Minibinder variants against a Rhodococcus PE-PPE domain-containing protein

Target, the PE-PPE domain-containing protein from Rhodococcus (possibly a single domain of it): MRIVGFSQGAAVAGDVLADLAHASDRPADLSGLLIADARTSGTGAEVVVPAALPGISPSGARAGFGDVPVATLCAAGDAVCDMVDPLSDPTGAAGRIEGYCALRQHYSTPVVDGVPFVDAMVALVEHPRTTEVRIVP

Starting binder: MKFPEDIARVERDGDVITVTIPPAKPDPKAKRRTIYYFSSPGKRPELPLEDARRFAERRRRLPLPPEEMRIIIYRSEKRPKRLPR

Backbone model:
């Protein structure tokens, strides 16, 4: 079974992956690919944005995927998956928010490991590995 | 997005799109590999279909695995209660 998600779909897919990874009836040959995941450990907006900010209710980090191979792909500076704490780094957070719409176009055209993104995604689904890739626009 | 109709079948049921890529050889007992693709409604909706198209084209060019491949694209924000096995 392969679980793939993009943006809000990555948040859903990652939660599904985490639950399946710990399920007693875990599917055989389970792996995942998360693209622009807001719950990316250490850098996702749902992880690094403080709950104390007005109108903010972040989901936080996941418990993890155990031994399930999960690849995570994120464009560098993506406000969804490569965010910073706005209380610690307000300039960095503002810059990511300002650049958000332009950056999100890069997920159809970037190169990953020397191949077009679409071909890299196919390879990661067919030959799963645990990796975290920051895609430079 | 257009699919090579000779290498894949596309079915639509509301917010769910199923792309079926047949096994290399006809086999009624062929195993199935399922990809569940969770998409964002209204954001880059072509990306999951482009990925499914790439899978179908790759099977045409390379030694084909014996498995049927199904790519089930969920275009909903909500997590399904259970995934088909």
């Amino acid at each position: 079974m392969r679980i793939v998600g993009f943006s809000q779909g990555a948040a859903v897919a990652g939660d599904v992956l985490a639950d399946l990874a710990h399920a007693s009836d875990r599917p055989a040959d389970l792996s995942g690919l998360l693209i622009a995941d807001a719950r990316t450990s250490g850098t996702g907006a749902e992880v690094v944005v403080p709950a104390a900010l007005p109108g903010i209710s972040p989901s936080g980090a996941r418990a993890g995927f155990g031994d399930v191979p999960v690849a995570t792909l994120c464009a560098a500076g993506d406000a969804v998956c490569d965010m910073v704490d706005p209380l610690s780094d307000p300039t960095g957070a503002a810059g990511r928010i300002e650049g958000y719409c332009a950056l999100r176009q890069h997920y159809s055209t970037p190169v990953v490991d020397g191949v077009p993104f679409v071909d890299a995604m196919v390879a990661l689904v067919e030959h799963p590995r645990t990796t975290e890739v920051r895609i430079v626009p | 997005m257009k699919f090579p109709e000779d290498i894949a079948r596309v079915e639509r049921d509301g917010d769910v799109i199923t792309v079926t890529i047949p096994p290399a050889k006809p086999d009624p007992k062929a195993k199935r590999r399922t990809i569940y693709y969770f998409s964002s409604p209204g954001k880059r909706p072509e990306l999951p279909l482009e990925d499914a198209r790439r899978f179908a084209e790759r099977r045409r060019r390379l030694p084909l695995p014996p498995e049927e491949m199904r790519i089930i694209i969920y275009r909903s924000e909500k997590r399904p209660k259970r995934l088909p096995r």

None of these binders was made or assayed; all structures and outcomes are computed predictions.

Round 1. T34E and I35Q alter neighbours on the binder's third strand. T34 makes a backbone hydrogen bond with target R2, and I35 rests against target R2, V4 and V125. The variant is predicted to bind far worse than the starting design, which remains the running best. It cannot be placed reliably on the target, so there are no contacts to explain the drop or to assign it to either substitution.

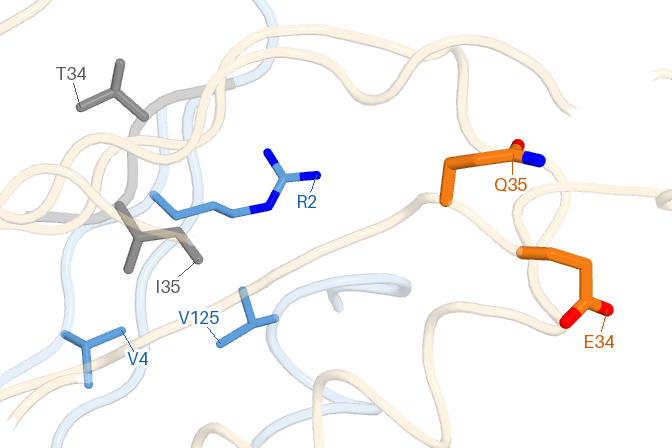
Binder I35Q and T34E overlaid on the earlier pose near target R2, V4 and V125, with old side chains gray, new ones orange and target residues blue. Here and below, any dashes link polar atoms that lie close in one sampled model; the discussion ignores those that don't recur across predictions.

Round 2. F55H and R58K lie on the binder's first helix, where F55 touches target V122 and V125, and R58 also meets V122. The pair scores far below the running best and is dropped. The model settles on no dependable binding geometry. Histidine is more polar than phenylalanine and lysine is shorter than arginine, so together they may cover these target valines less well.

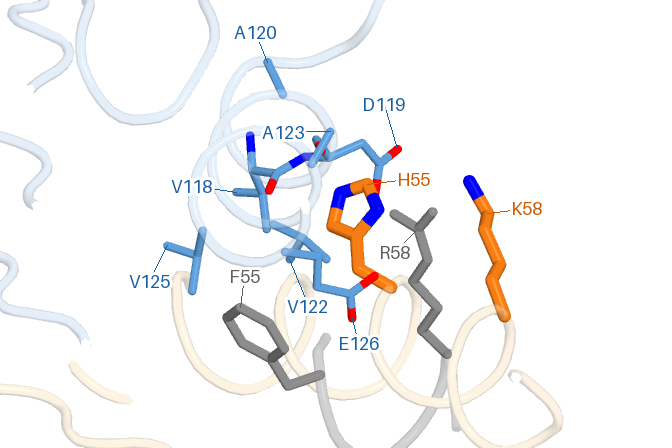
Binder F55H and R58K overlaid on the earlier pose, beside target V122, V125 and E126.

Round 3. F38Q on the third strand is paired with D51I on the helix. Binder F38 sits against target I3, G9, V12 and A13 while its backbone hydrogen-bonds to V4 and F6; binder D51 touches target M121. The variant is predicted to bind worse than the running best. Its placement is uncertain, but a polar amide is plausibly a poor replacement for a ring among nonpolar residues. The effect of D51I cannot be separated out.

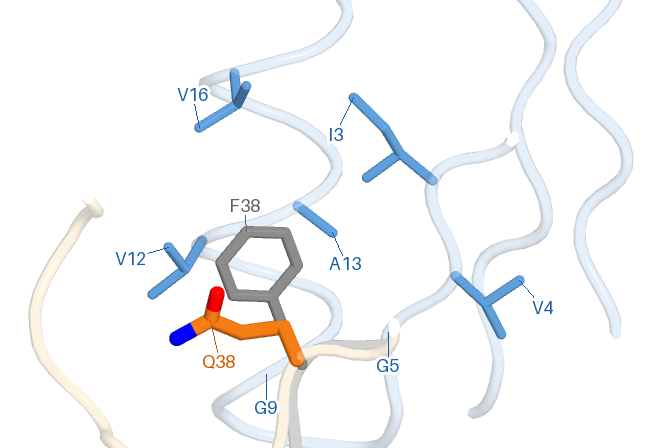
Binder F38Q among target I3, G9, V12, A13 and V16.

Round 4. The same binder positions now take F38A and D51P, replacing the ring beside target I3, G9, V12 and A13 and the aspartate beside target M121. This combination is predicted to destabilize the complex greatly relative to the running best. No trustworthy arrangement emerges. Alanine could leave the ring's space empty, and proline, which lacks a backbone amide hydrogen, could disturb the binder's helix.

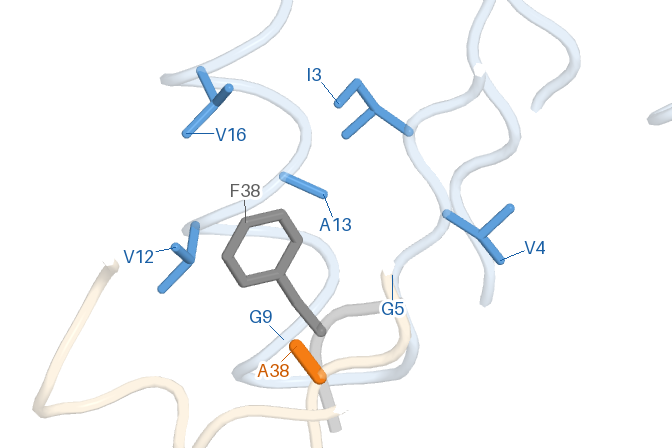
Binder F38A overlaid on the earlier pose, with target I3, G9, V12 and A13.

Round 5. F38I, R54E and R79G span the binder's strand, helix and a loop. F38 occupies the patch around target I3 and V12, R54 touches target V118, and R79 lies along target V12 and V16 with a salt bridge to D19. The variant scores far below the running best, and its position on the target is unresolved. Losing both the ring and the salt bridge is a plausible cost, though the charge reversal at binder position 54 may also contribute.

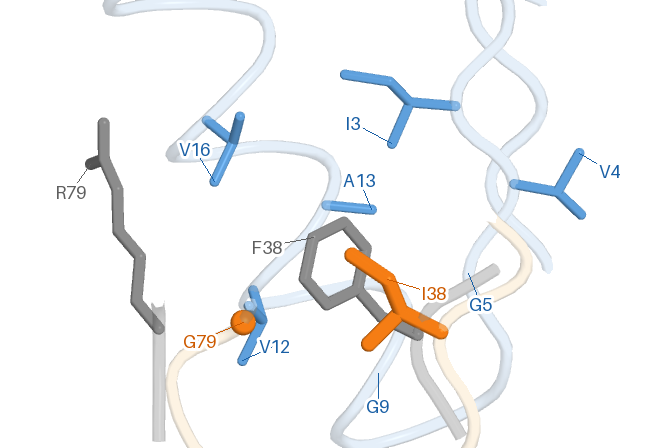
Binder F38I and R79G near target I3, V12, A13 and V16.

Round 6. Y37A changes a third-strand residue that leans on target V4, and L83R changes a loop residue that only grazes target M1, I3, V16 and L20. Predicted binding is far worse than for the running best. With no reliable model of the complex, the cause is conjecture: alanine removes a broad packing surface, while arginine may bring charge close to nonpolar side chains.

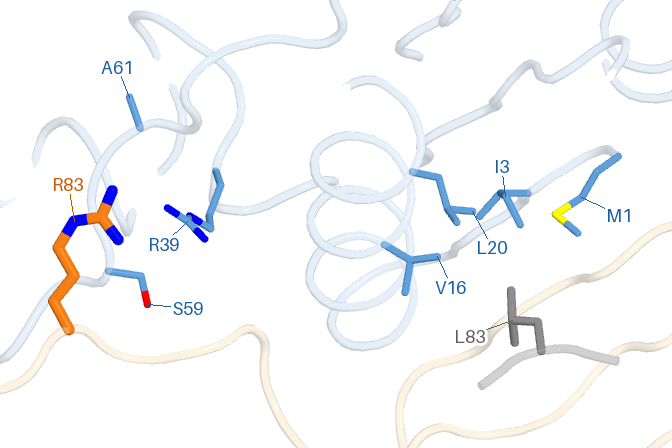
Binder L83R overlaid on the earlier pose, near target M1, I3, V16 and L20.

Round 7. T34E and Y36R both fall on the binder's third strand. T34 pairs with the backbone of target R2; Y36 pairs with the backbone of target R2 and V4 and lies against M1 and I3. The variant scores below the running best, which is still the starting design. Its contacts cannot be read with confidence. Arginine may cover target M1 and I3 less well than tyrosine, and it adds positive charge near target R2.

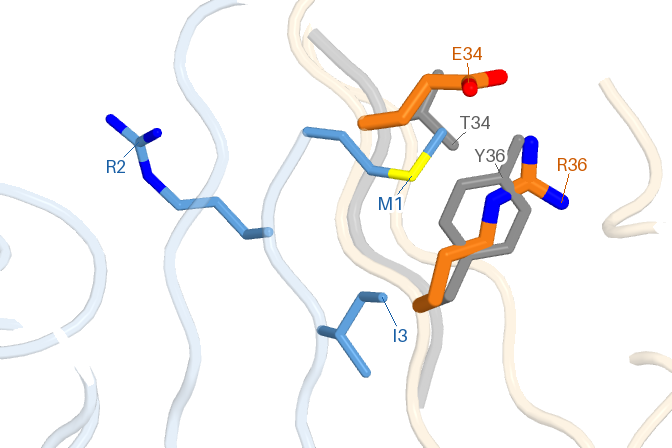
Binder Y36R and T34E alongside target M1, R2 and I3.

Round 8. K43D changes a binder loop residue with no persistent target contact, and D51F changes the helix aspartate that touches target M121. The variant is predicted to bind far better and becomes the running best, carrying both substitutions forward. Binder F51 now spans target M121, V122 and V125, binder D43 meets target F6, and binder F38 adds target V16. Replacing a carboxylate with a nonpolar ring against a hydrophobic helix face probably helps, although this round does not isolate either substitution.

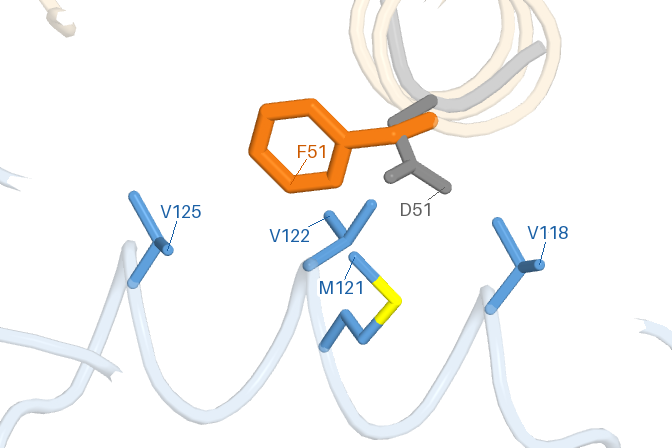
Binder D51F facing target V118, M121, V122 and V125.

Round 9. T18V is on the binder's second strand, with no regular target contact, and L47F is on its helix, where leucine touches target F6 and M121. The variant scores about level with the running best and is not kept. Binder V18 stays out of contact. Binder F47 keeps the leucine's partners and adds target S108, F117 and V118, while binder R58 loses target V122. The gains and the loss may offset each other.

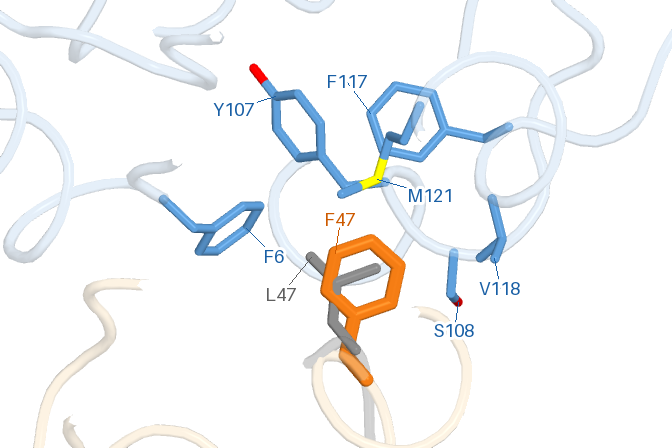
Binder L47F among target F6, S108, F117, V118 and M121.

Round 10. R44P sits in a binder loop and M69W on the fourth strand; neither original residue contacts the target consistently. Together they are predicted to stabilize the complex, and both enter the running best. Binder P44 brushes target F6 and R104, and binder W69 lies against target R2. Proline may stiffen the loop while removing a positive charge near target R104, and tryptophan offers a flat face that suits an arginine. Either could account for the gain.

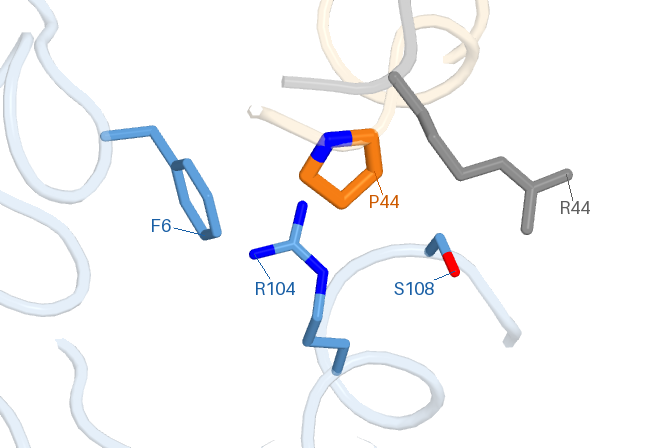
Binder R44P near target F6, R104 and S108.

Round 11. S39A changes a binder loop residue in light contact with target G9, and F51Y adds a hydroxyl to the ring covering target M121, V122 and V125. The variant is predicted to bind worse than the running best. Binder A39 still only skims target G9, while binder Y51 keeps target M121 and V122 but trades V125 for V118. The hydroxyl may be awkward on this nonpolar surface, though a cost from S39A is not excluded.

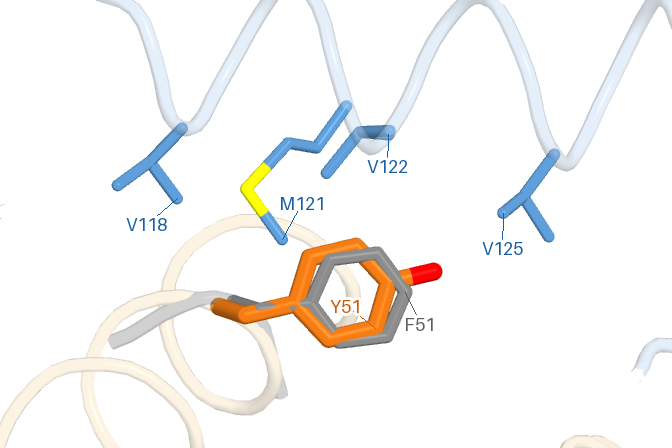
Binder F51Y beside target V118, M121, V122 and V125.

Round 12. D43G replaces the binder loop residue touching target F6, and F51H replaces the ring on target M121, V122 and V125. The pair scores below the running best. Binder G43 has no lasting contact, and H51 touches target V118 and M121 and hydrogen-bonds to the backbone of target Y107. Binder Y37 and L47 lose target M121 and binder E50 loses target V118, although binder I35 gains target V4 and binder F55 gains target V125. The new hydrogen bond apparently does not repay the thinner packing around target M121 and F6.

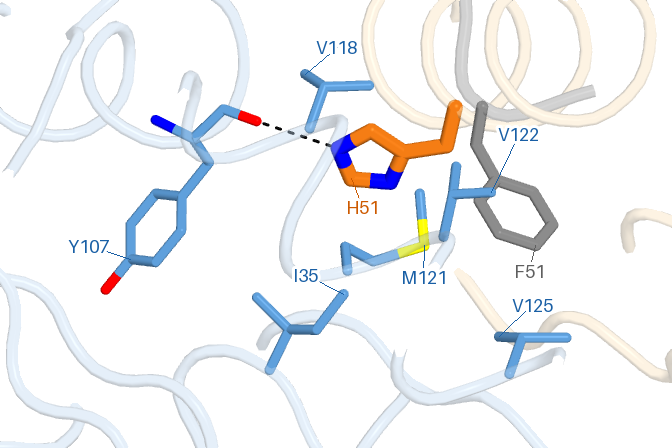
Binder F51H with target Y107, V118, M121, V122 and V125.

Round 13. T34E, I35V and F51L come together. Binder T34 pairs with the backbone of target R2, I35 touches target R2 and V125, and F51 covers target M121, V122 and V125. Predicted binding is essentially unchanged, so the running best stands. E34 keeps the backbone bond. Binder V35 and L51 both fall short of target V125, but binder F55 and W69 pick it up, and binder Y37 shifts from target M121 to F6. Smaller nonpolar residues seem tolerable when their neighbours compensate.

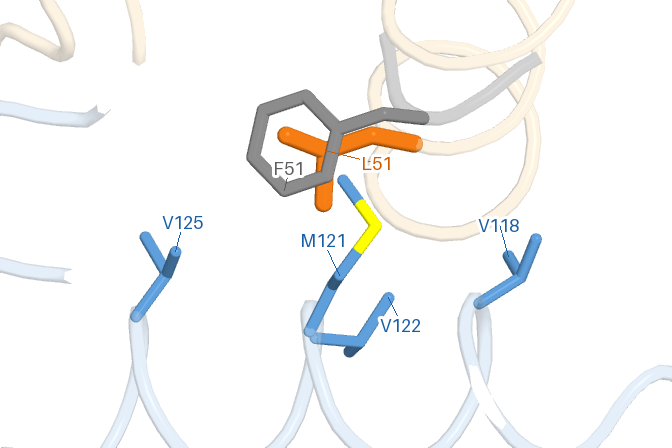
Binder F51L opposite target V118, M121, V122 and V125.

Round 14. I35E changes the binder strand residue against target R2 and V125, and R79F changes the loop arginine that touches target V12 and V16 and pairs with D19. The variant scores about the same as the running best and is set aside. Binder E35 meets target R2 and V4, and F79 retains only target V12. Binder S40 gains a hydrogen bond to target Q8, binder F55 and W69 reach target V125, and binder Y37 loses target M121. These shifts, with an acid now beside target R2, may balance the lost salt bridge.

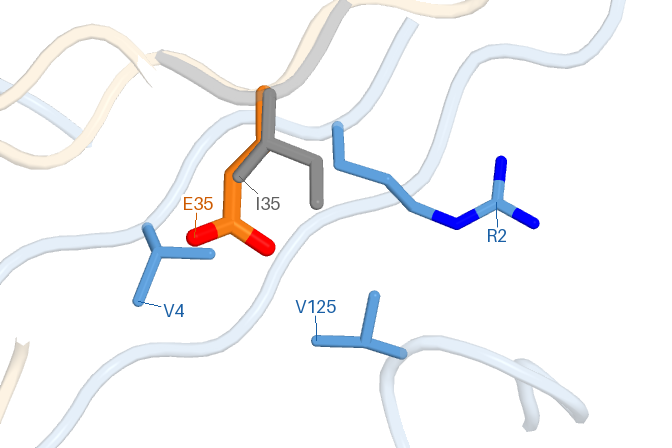
Binder I35E next to target R2, V4 and V125.

Round 15. T34E and Y37F on the third strand accompany E77G in a loop. Binder T34 bonds to the backbone of target R2, Y37 touches target V4 and M121, and E77 lightly contacts target Q8 and V12. The variant is predicted to bind better, and all three substitutions join the running best. E34 preserves the backbone bond, F37 keeps only target V4, and G77 just grazes target V12. These contacts do not explain the gain; shedding a hydroxyl near nonpolar residues and adding an acid near target R2 are both possible contributors.

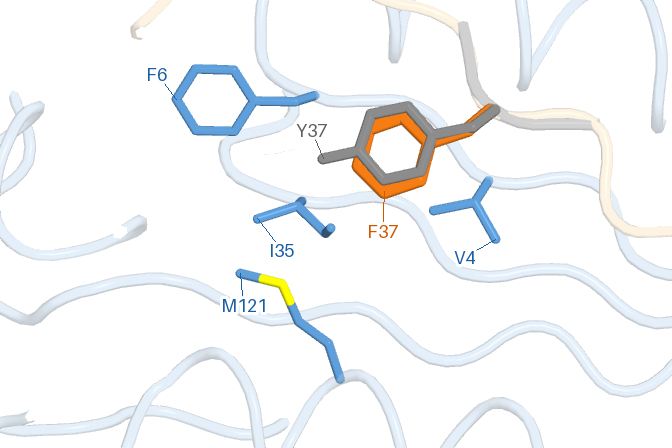
Binder Y37F near target V4, F6, I35 and M121.

Round 16. P44Y replaces the binder loop proline, now resting on target F6, and F51W enlarges the ring on target M121, V122 and V125. The substitutions are predicted to destabilize the complex relative to the running best. Binder Y44 reaches target F6, Q105, Y107 and S108, hydrogen-bonding to S108, and W51 adds target V118. Binder D43 exchanges target F6 for hydrogen bonds to S7 and Y100. Target M121 loses binder L47 but gains F37, and target V122 loses binder R54. The bulkier rings may win their contacts by displacing well-placed neighbours.

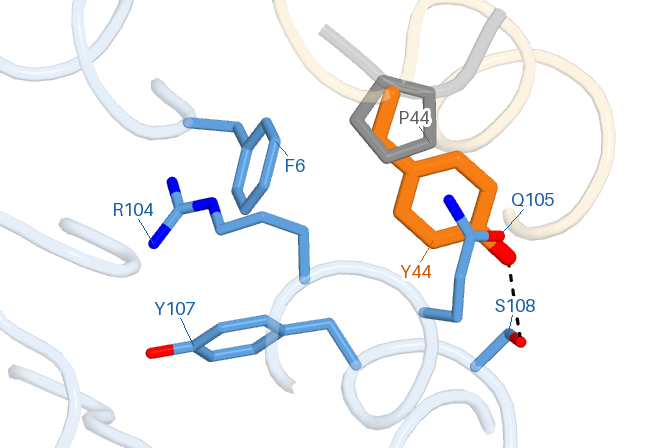
Binder P44Y among target F6, R104, Q105, Y107 and S108.

Round 17. F51Q changes the binder helix residue spanning target M121, V122 and V125, and R85Y changes the last residue, in marginal contact with target M1 and P27. The variant scores far below the running best. Binder Q51 holds only target M121, and binder R54 loses target V122. Binder Y85 settles against target M1 and P27, and binder F37 gains target F6, but these additions probably cannot make up for a polar amide on the hydrophobic helix face.

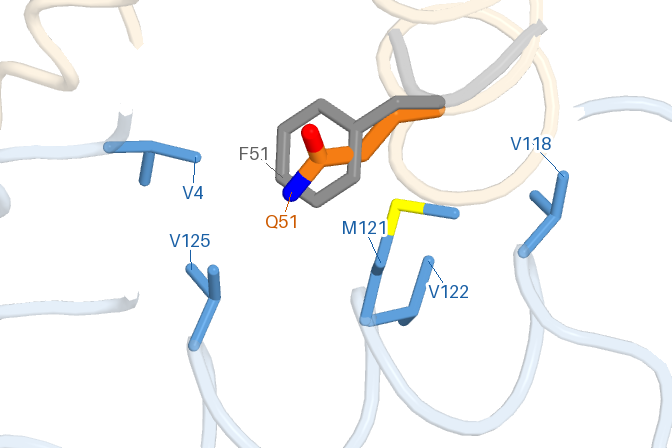
Binder F51Q with target V4, V118, M121, V122 and V125.

The best design overall comes from round 15. It carries T34E, Y37F, K43D, R44P, D51F, M69W and E77G, has a confidently modelled interface, and is predicted to bind far better than the start.

Final binder: MKFPEDIARVERDGDVITVTIPPAKPDPKAKRREIYFFSSPGDPPELPLEFARRFAERRRRLPLPPEEWRIIIYRSGKRPKRLPR

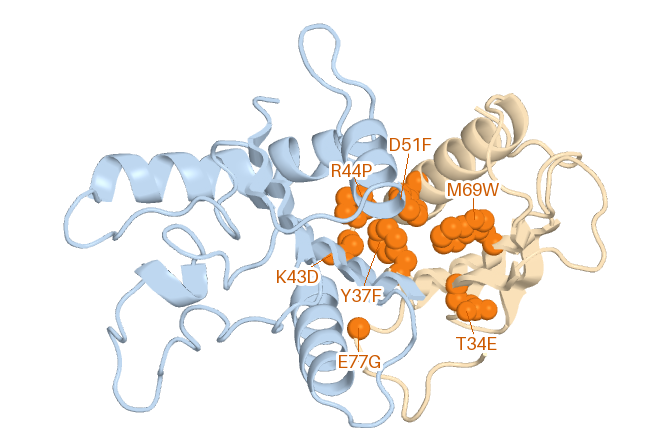
The whole final complex, with the target pale blue, the binder pale orange and side chains that differ from the start as orange spheres.

The predictions favor a binder that pairs a strand with the target's first strand and covers the nonpolar helix faces nearby. Binder positions 34, 36 and 38 supply backbone hydrogen bonds to target R2, V4 and F6. Aromatic side chains are favored at binder positions 36 to 38, with F38 reaching target I3, G9, V12, A13 and V16. Every variant that removes one of these rings scores lower, though always with other substitutions present. Binder position 35 appears more permissive, since variants with valine or glutamate hold level, although the one with glutamine falls sharply.

On the binder's helix, position 51 favors a nonpolar side chain of moderate size against target M121, V122 and V125: phenylalanine in the best design, with leucine apparently tolerated. Binder L47 and F55 extend this surface, D43 and P44 cover target F6, and W69 lies on target R2. Around the rim, modelled salt bridges link binder R33, D43, R54 and R79 to target D29, R104, D119 and D19 respectively, and binder R58 and R59 to target E126.

The predictions argue against stripping the strand of its rings, against polar side chains or proline at binder position 51, and against enlarging positions 44 and 51 together. Extra contacts or hydrogen bonds do not by themselves improve predicted binding, particularly where existing nonpolar packing is lost in exchange.